# Side-chain replacements in a minibinder against UPF0178 protein C4518_17250

The target is the bacterial UPF0178 protein C4518_17250, or possibly one domain of it.

Target sequence: MLHIFVDADACPVKQEVYRVASRYSLDVTLVANARMRIPDERGIKLQIVNNGTNAADDWIVEHVQPLDIVVTADIPLASRCLKKGARAIRPTGKPFTENNIGDTLAVRDLLSDLRGAGEITGGPPPLKRQDRSRFLQQLDEMIQSILRNPLNTTNKEQGPSDEWTSQ

Starting binder sequence: QEDFLEREELERLYEEFRRLAGPEDERQLRIVERFLEEEYDPDDDEDYYNLLQILRALIKAAERRRRRRQ

A model of the two together, with the target as the first chain:
Amino acid sequence: MLHIFVDADACPVKQEVYRVASRYSLDVTLVANARMRIPDERGIKLQIVNNGTNAADDWIVEHVQPLDIVVTADIPLASRCLKKGARAIRPTGKPFTENNIGDTLAVRDLLSDLRGAGEITGGPPPLKRQDRSRFLQQLDEMIQSILRNPLNTTNKEQGPSDEWTSQ
Amino acid sequence: QEDFLEREELERLYEEFRRLAGPEDERQLRIVERFLEEEYDPDDDEDYYNLLQILRALIKAAERRRRRRQ
């Protein structure tokens, strides 16, 4: 069943995730290093992890399954999840894809290098209200694509034909 | 509209950097070129902002190197 994982410590769109997940009756696990308030609803869970540097990332990668969705802005986490056949989406609503993840990382590394050298002094733009609407629309579209897409056949064994195998 | 003009501005800045660039800039040129061609999203203000900052910084650095050599 499709499951949504949220890297919760820095996610500004938790309410939007709950809204869309409720619409499709999908389970949500928020992963965080500290206790936080979550809705008292069936299917919404908080997983608390250690304060280790990558503990939330490691937990999510360990539990994510093919076609699950991960909400994160963290490029290394998204890359690891994509390699497991999951989908990944930014809080802005822009999906991570295998095509864009390498180029996205290269741009972020270049930005970091230029900032470290003092060539860039601005911070990232703030999340705007229109970004929340885009996130809702894009997450909804991503879920619909997964639920309607026959890609579910990629993980299916040849069920009846396995009968001839030994044992 | 504004998204169309933003992309044109980034492409113009890319070409300006390309003209100023030396061999030491080839990786940065490829990174920016590939992102503009493959991943740039006109509906994502972050993409425009990030590339604008990158290209302005790269042009300024290339101009400084040229002045030092001259």

All structures and effects described here are computed predictions, and none has been confirmed by experiment.

## Helix 3 and its neighbours

In the presence of Y49W and A61I, predicted binding appears unaffected. The binder's Tyr49 hydrogen-bonds to the backbone of target Gly123 and rests on Pro125, whereas tryptophan gives up both for packing on Pro124. Ile61 reaches target Glu119, which alanine does not. Gains and losses may cancel, and the starting design remains the current lead.

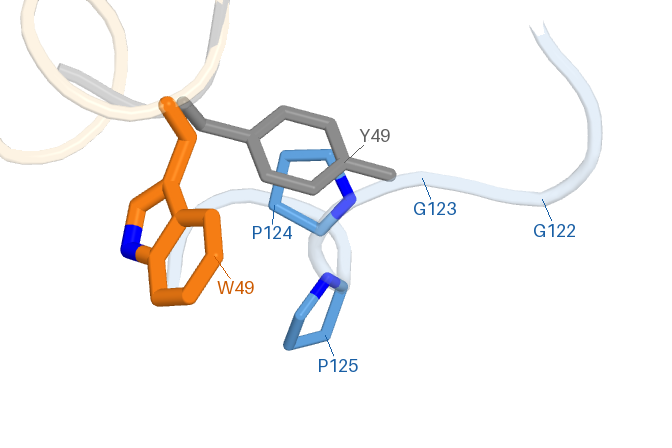
Y49W beside target Gly122 to Pro125, with the old side chain gray, the new one orange and target residues blue. Each close-up shows one of several predicted models, with close polar atoms joined by dashes; only those that persist from model to model count as bonds in the text.

Q28F, E38Q, N50M and L58Y together are a probable impairment and are not kept. In the current lead, Gln28, Asn50 and Leu58 pack on target Leu110, Leu111 and Leu114 respectively, while Glu38 only grazes Asp103. Larger side chains may crowd the leucines, but the mutant has no reliable modelled placement, so the cause is uncertain.

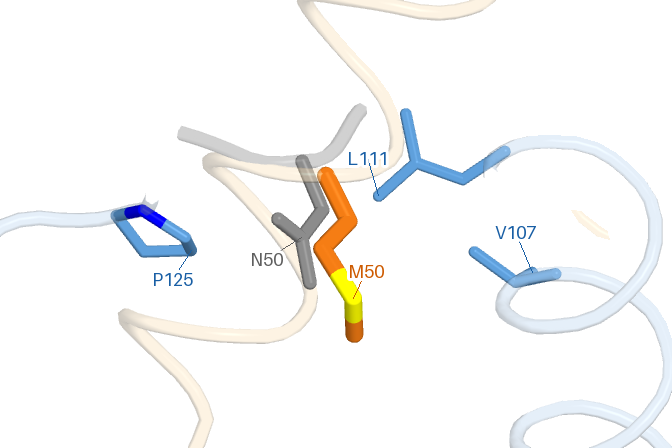
N50M with target Val107, Leu111 and Pro125.

If L51W and Q53H go ahead, the current lead is expected to be by far the better binder, so it stands. Its Leu51 sits on target Val107 and its Gln53 on Ile120. The mutant cannot be positioned with confidence. Tryptophan may be too large for the site at Val107, although the histidine could also contribute.

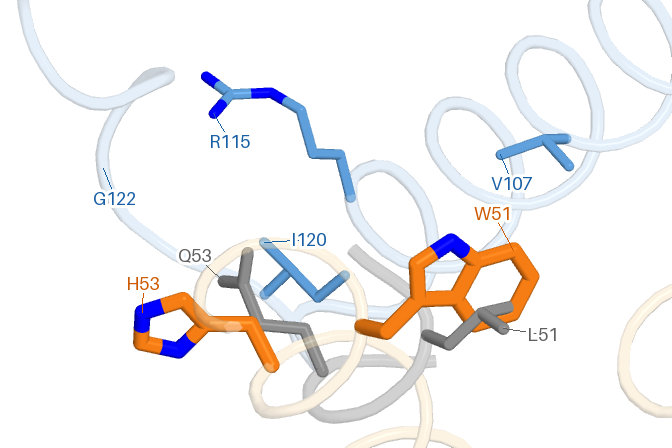
Q53H and L51W with target Val107, Arg115, Ile120 and Gly122.

The prediction for D41N with I54D is sharply reduced binding, and both are dropped. The binder's Ile54 lies against target Leu110, Leu111 and Leu114, where burying an aspartate's charge would be costly. Asparagine at binder position 41 also cannot keep the salt bridge to target Arg134. Either could explain why no dependable complex emerges.

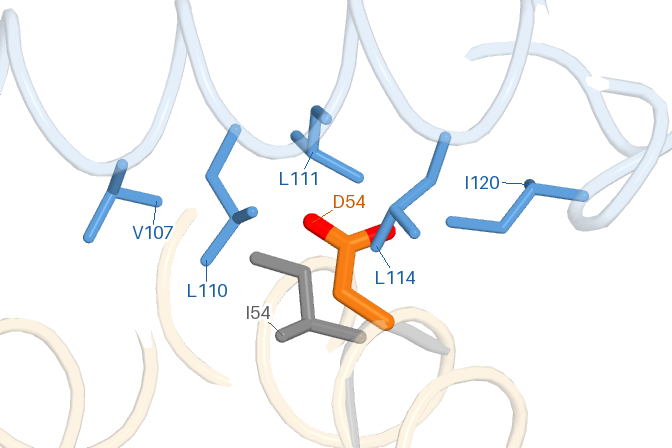
I54D, laid onto the earlier design's pose, with target Val107, Leu110, Leu111, Leu114 and Ile120.

Introduced into the current lead, D44Q and A57R produce a large predicted loss in binding and are discarded. The binder's Ala57 fits against target Leu114, Glu119 and Ile120, which probably leaves little room for arginine despite the nearby acid. Its Asp44 lightly touches target Thr92, Lys94 and Arg134, a mostly basic patch where losing negative charge may also hurt. The mutant's own contacts are unresolved.

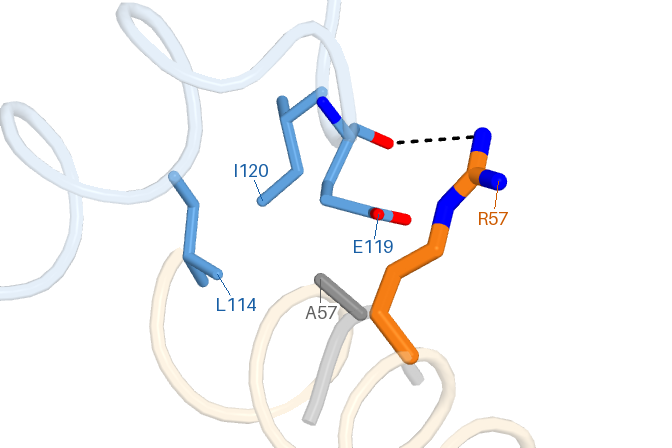
A57R with target Leu114, Glu119 and Ile120.

## The acidic loop and the start of helix 3

If tested, the mutant carrying D43E, D47N, Y49M and L58F is expected to come out far behind the current lead, which is retained. It removes the charge that pairs binder Asp47 with target Lys94 and the hydroxyl that links Tyr49 to target Gly123. It also enlarges Leu58, on target Leu114, and Asp43, which just brushes Arg134. Without a trustworthy pose, these effects cannot be separated.

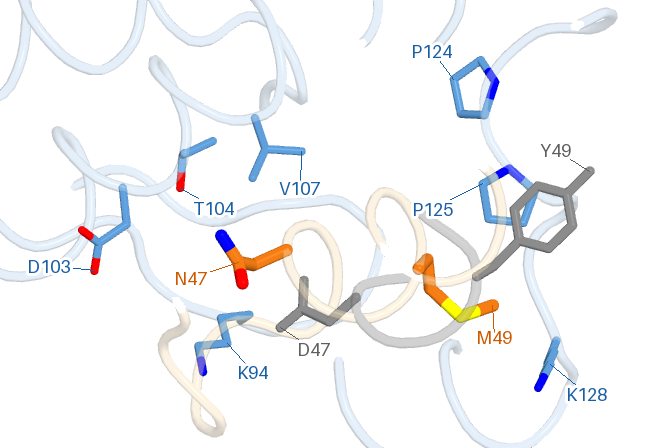
Y49M and D47N with nearby target residues including Lys94, Val107, Pro124 and Pro125.

With E8A, D45P, E46L and A61I present, predicted binding appears greatly enhanced, and this mutant becomes the current lead. Pro45 trades a salt bridge with target Lys128 for packing on Asp131. Leu46 packs on target Thr92 and Pro124, where glutamate had no stable contact. Ile61 again meets target Glu119, and position 8 stays off the interface. The binder's Asp44 also gains a hydrogen bond to Thr92, and both it and Glu39 now pack on target Lys94.

Proline often suits the start of a helix and may steady this region while leucine adds nonpolar contact, though no single replacement can be credited.

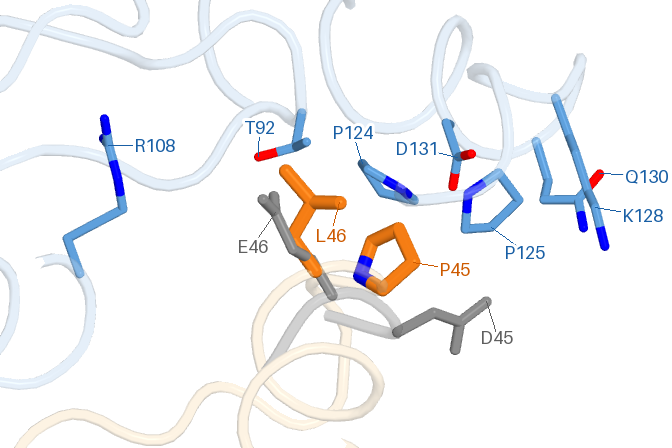
E46L and D45P with target residues including Thr92, Pro124, Lys128 and Asp131.

E39D with L46F is a probable wash and is not adopted. The shorter Asp39 keeps the polar links to target Lys94, Asn100 and Thr104 but loses the salt bridge to Arg90 and the packing on Lys94. Phe46 retains target Thr92 and Pro124 and extends to Pro125 and Leu127. Broader packing may offset the losses, or neither change may matter much.

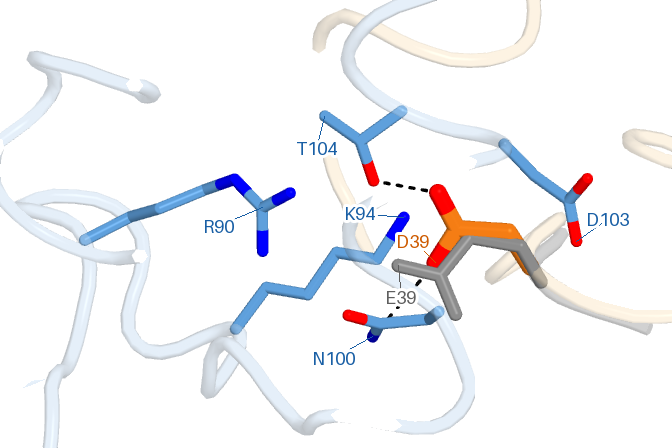
E39D with target Arg90, Lys94, Asn100, Asp103 and Thr104.

Should D41W and D44T go ahead, the current lead is predicted to bind much better, so neither is kept. Trp41 has no lasting target contact, forfeiting the salt bridge to Arg134 and the packing on Lys94. Thr44 packs on both residues but loses the hydrogen bond to target Thr92. The binder's Glu39 also lets go of Lys94, while Ile31 picks up target Leu110. The loop's aspartates appear to help hold this basic patch.

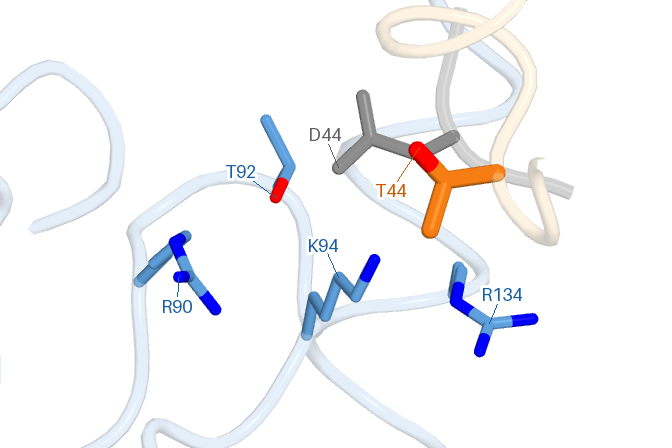
D44T with target Arg90, Thr92, Lys94 and Arg134.

For D47Y with L58F, the predicted call is a steep drop in binding, and the current lead is unchanged. Tyrosine cannot replace the salt bridge from binder Asp47 to target Lys94, and phenylalanine may fit target Leu114 less well than leucine does. No confident arrangement is found. Both positions were also altered together in an earlier weak mutant, so neither can be singled out.

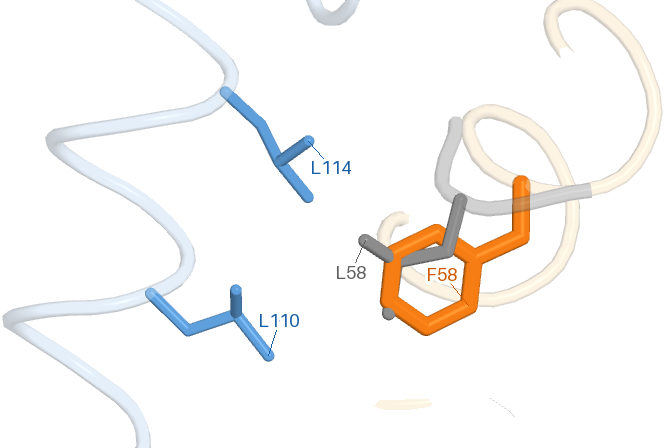
L58F with target Leu110 and Leu114.

## The target's glycine-proline loop and the binder's helix 2

Added to the current lead, R27E and Y49W produce a predicted gain in binding, and both are carried forward. Trp49 gives up the hydrogen bond to target Gly123 but keeps the packing from Gly123 to Pro125 and spreads onto Gly122 and Leu111. The binder's Ala57 loses contact with target Glu119, and position 27 has no steady contact before or after.

The broad indole ring plausibly suits this glycine- and proline-rich surface. Y49W was part of a neutral mutant of the starting design, where it touched less of the loop, so any benefit may depend on its neighbours. An indirect effect of R27E is also possible.

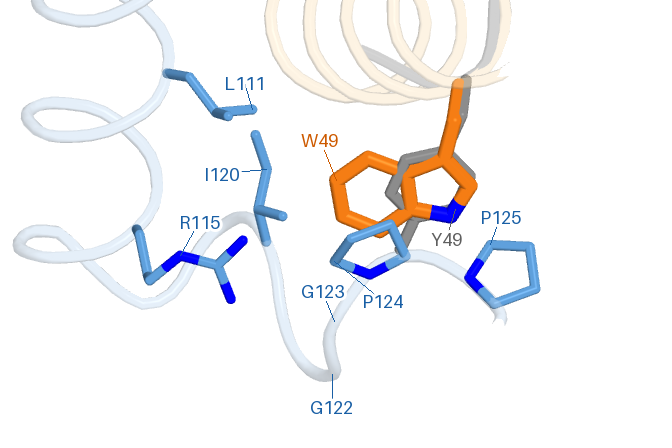
Y49W with target Leu111, Arg115, Ile120 and Gly122 to Pro125.

If Q28G, I31F, F35H and E39A are tested together, they should fall far behind the current lead in predicted binding, and they are set aside. The original residues line helix 2: Gln28 on target Leu110, Ile31 on Ala106 and Val107, Phe35 on Val107, and Glu39 on Asn100 with a backbone hydrogen bond to Lys94. The replacements reshape this whole face, and glycine may weaken the helix. The mutant's binding mode is too uncertain to say more.

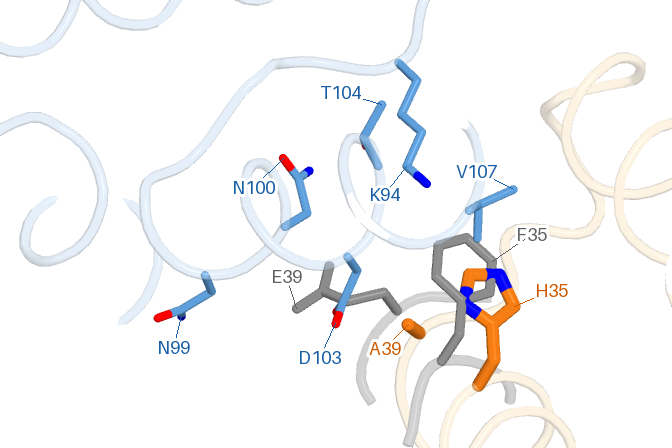
E39A and F35H with target residues including Lys94, Asn100, Thr104 and Val107.

In the presence of E39T and K60R, predicted binding appears enhanced, making this mutant the current lead. Thr39 preserves the contacts with target Lys94 and Asn100 and adds packing and a hydrogen bond to Asp103, an acid likely to prefer a hydroxyl to another carboxylate. Where lysine scarcely reached target Glu119, Arg60 forms a salt bridge and a hydrogen bond to its backbone. The binder's Asp44 and Asp47 gain salt bridges to target Arg90, and Pro45 takes over packing on Thr92 from Leu46. Either replacement, or both, could account for the gain.

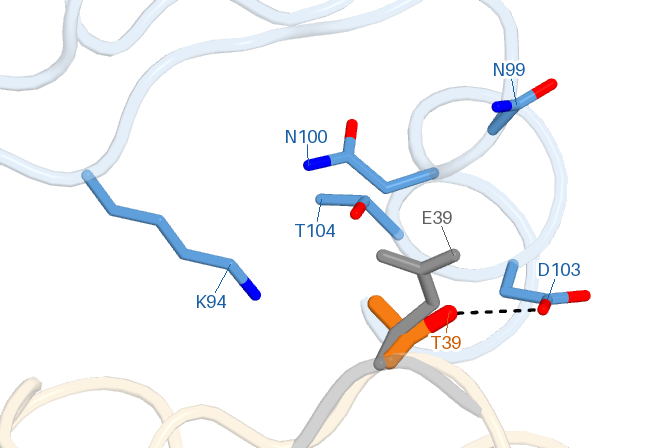
E39T with target Lys94, Asn99, Asn100, Asp103 and Thr104.

## Helix 3 from Arg90 to Glu119 of the target

I54A with R64F is a probable severe impairment and is rejected. Ala54 only skims the target's Leu110, Leu111 and Leu114, likely leaving a gap that isoleucine filled. Phe64 loses the salt bridge to target Glu119 and finds no other partner. Although the binder's Asn50 gains target Leu111, its Gln28, Asp41 and Ala57 lose Leu110, Arg134 and Ile120 respectively, suggesting a wider loosening.

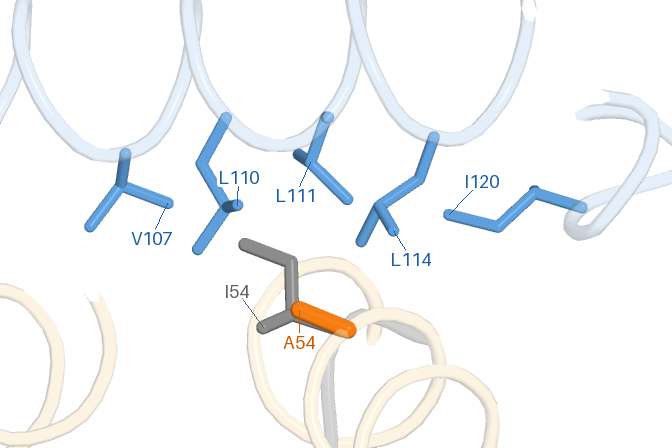
I54A with target Val107, Leu110, Leu111, Leu114 and Ile120.

If N50Q and Q53W go ahead, the current lead is expected to remain the better binder, so it is kept. Gln50 packs on target Val107, which asparagine only approached, and Trp53 meets Ile120 as glutamine did. The binder's Pro45 loses target Thr92. These small shifts do not clearly explain the decline.

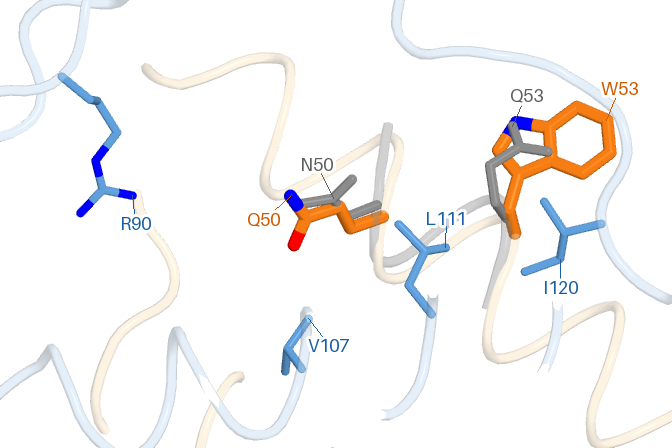
Q53W and N50Q with target Arg90, Val107, Leu111 and Ile120.

The prediction for D47E with R64Y is strongly reduced binding, and neither is taken up. Glu47 still pairs with target Lys94 but no longer with Arg90, which binder Asp44 also releases. Tyr64, like phenylalanine, loses target Glu119. The binder's Ala57 leaves target Ile120, while Leu46 regains Thr92. Side-chain length may matter as well as charge at position 47, although the loss of Arg64 could be the main cause.

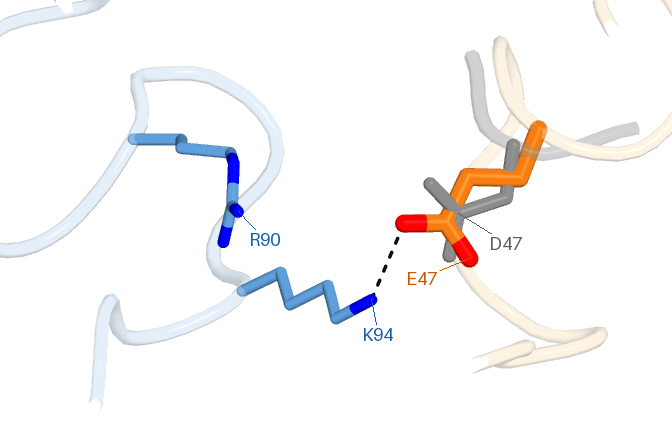
D47E with target Arg90 and Lys94.

## What the target wants from a binder

The best design carries E8A, R27E, E39T, D45P, E46L, Y49W, K60R and A61I. It has a confidently modelled interface and is predicted to bind far better than the starting design.

Best binder sequence: QEDFLERAELERLYEEFRRLAGPEDEEQLRIVERFLEETYDPDDPLDYWNLLQILRALIRIAERRRRRRQ

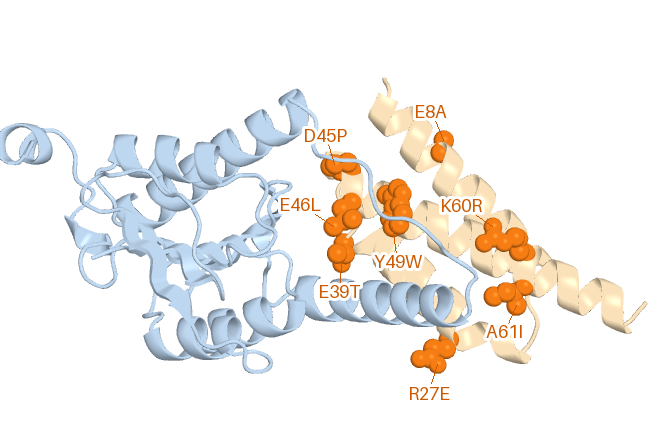
The whole final complex, with the target pale blue, the binder pale orange and side chains that differ from the start as orange spheres.

Because every mutant combines replacements, preferences at single positions are inferences. The predictions favor a closely fitted nonpolar centre: binder Ile31, Phe35 and Leu51 on target Val107, Ile54 on Leu110, Leu111 and Leu114, and Ala57 and Leu58 on Leu114. Beside it, they favor Pro45, a large nonpolar residue at 46, and Trp49 across the target's glycine-proline loop.

At the edges, they favor complementary polar groups. Binder aspartates at 41, 44 and 47 face target Arg90, Lys94 and Arg134. Thr39 and Arg34 engage target Asp103, and arginines at 60 and 64 pair with Glu119.

The predictions argue against shrinking or charging binder Ile54, adding bulk at 50, 51, 53, 57 or 58, and remaking the contact face of helix 2 wholesale. They also disfavor neutralizing those aspartates, lengthening Asp47, or exchanging Arg64 for an aromatic residue.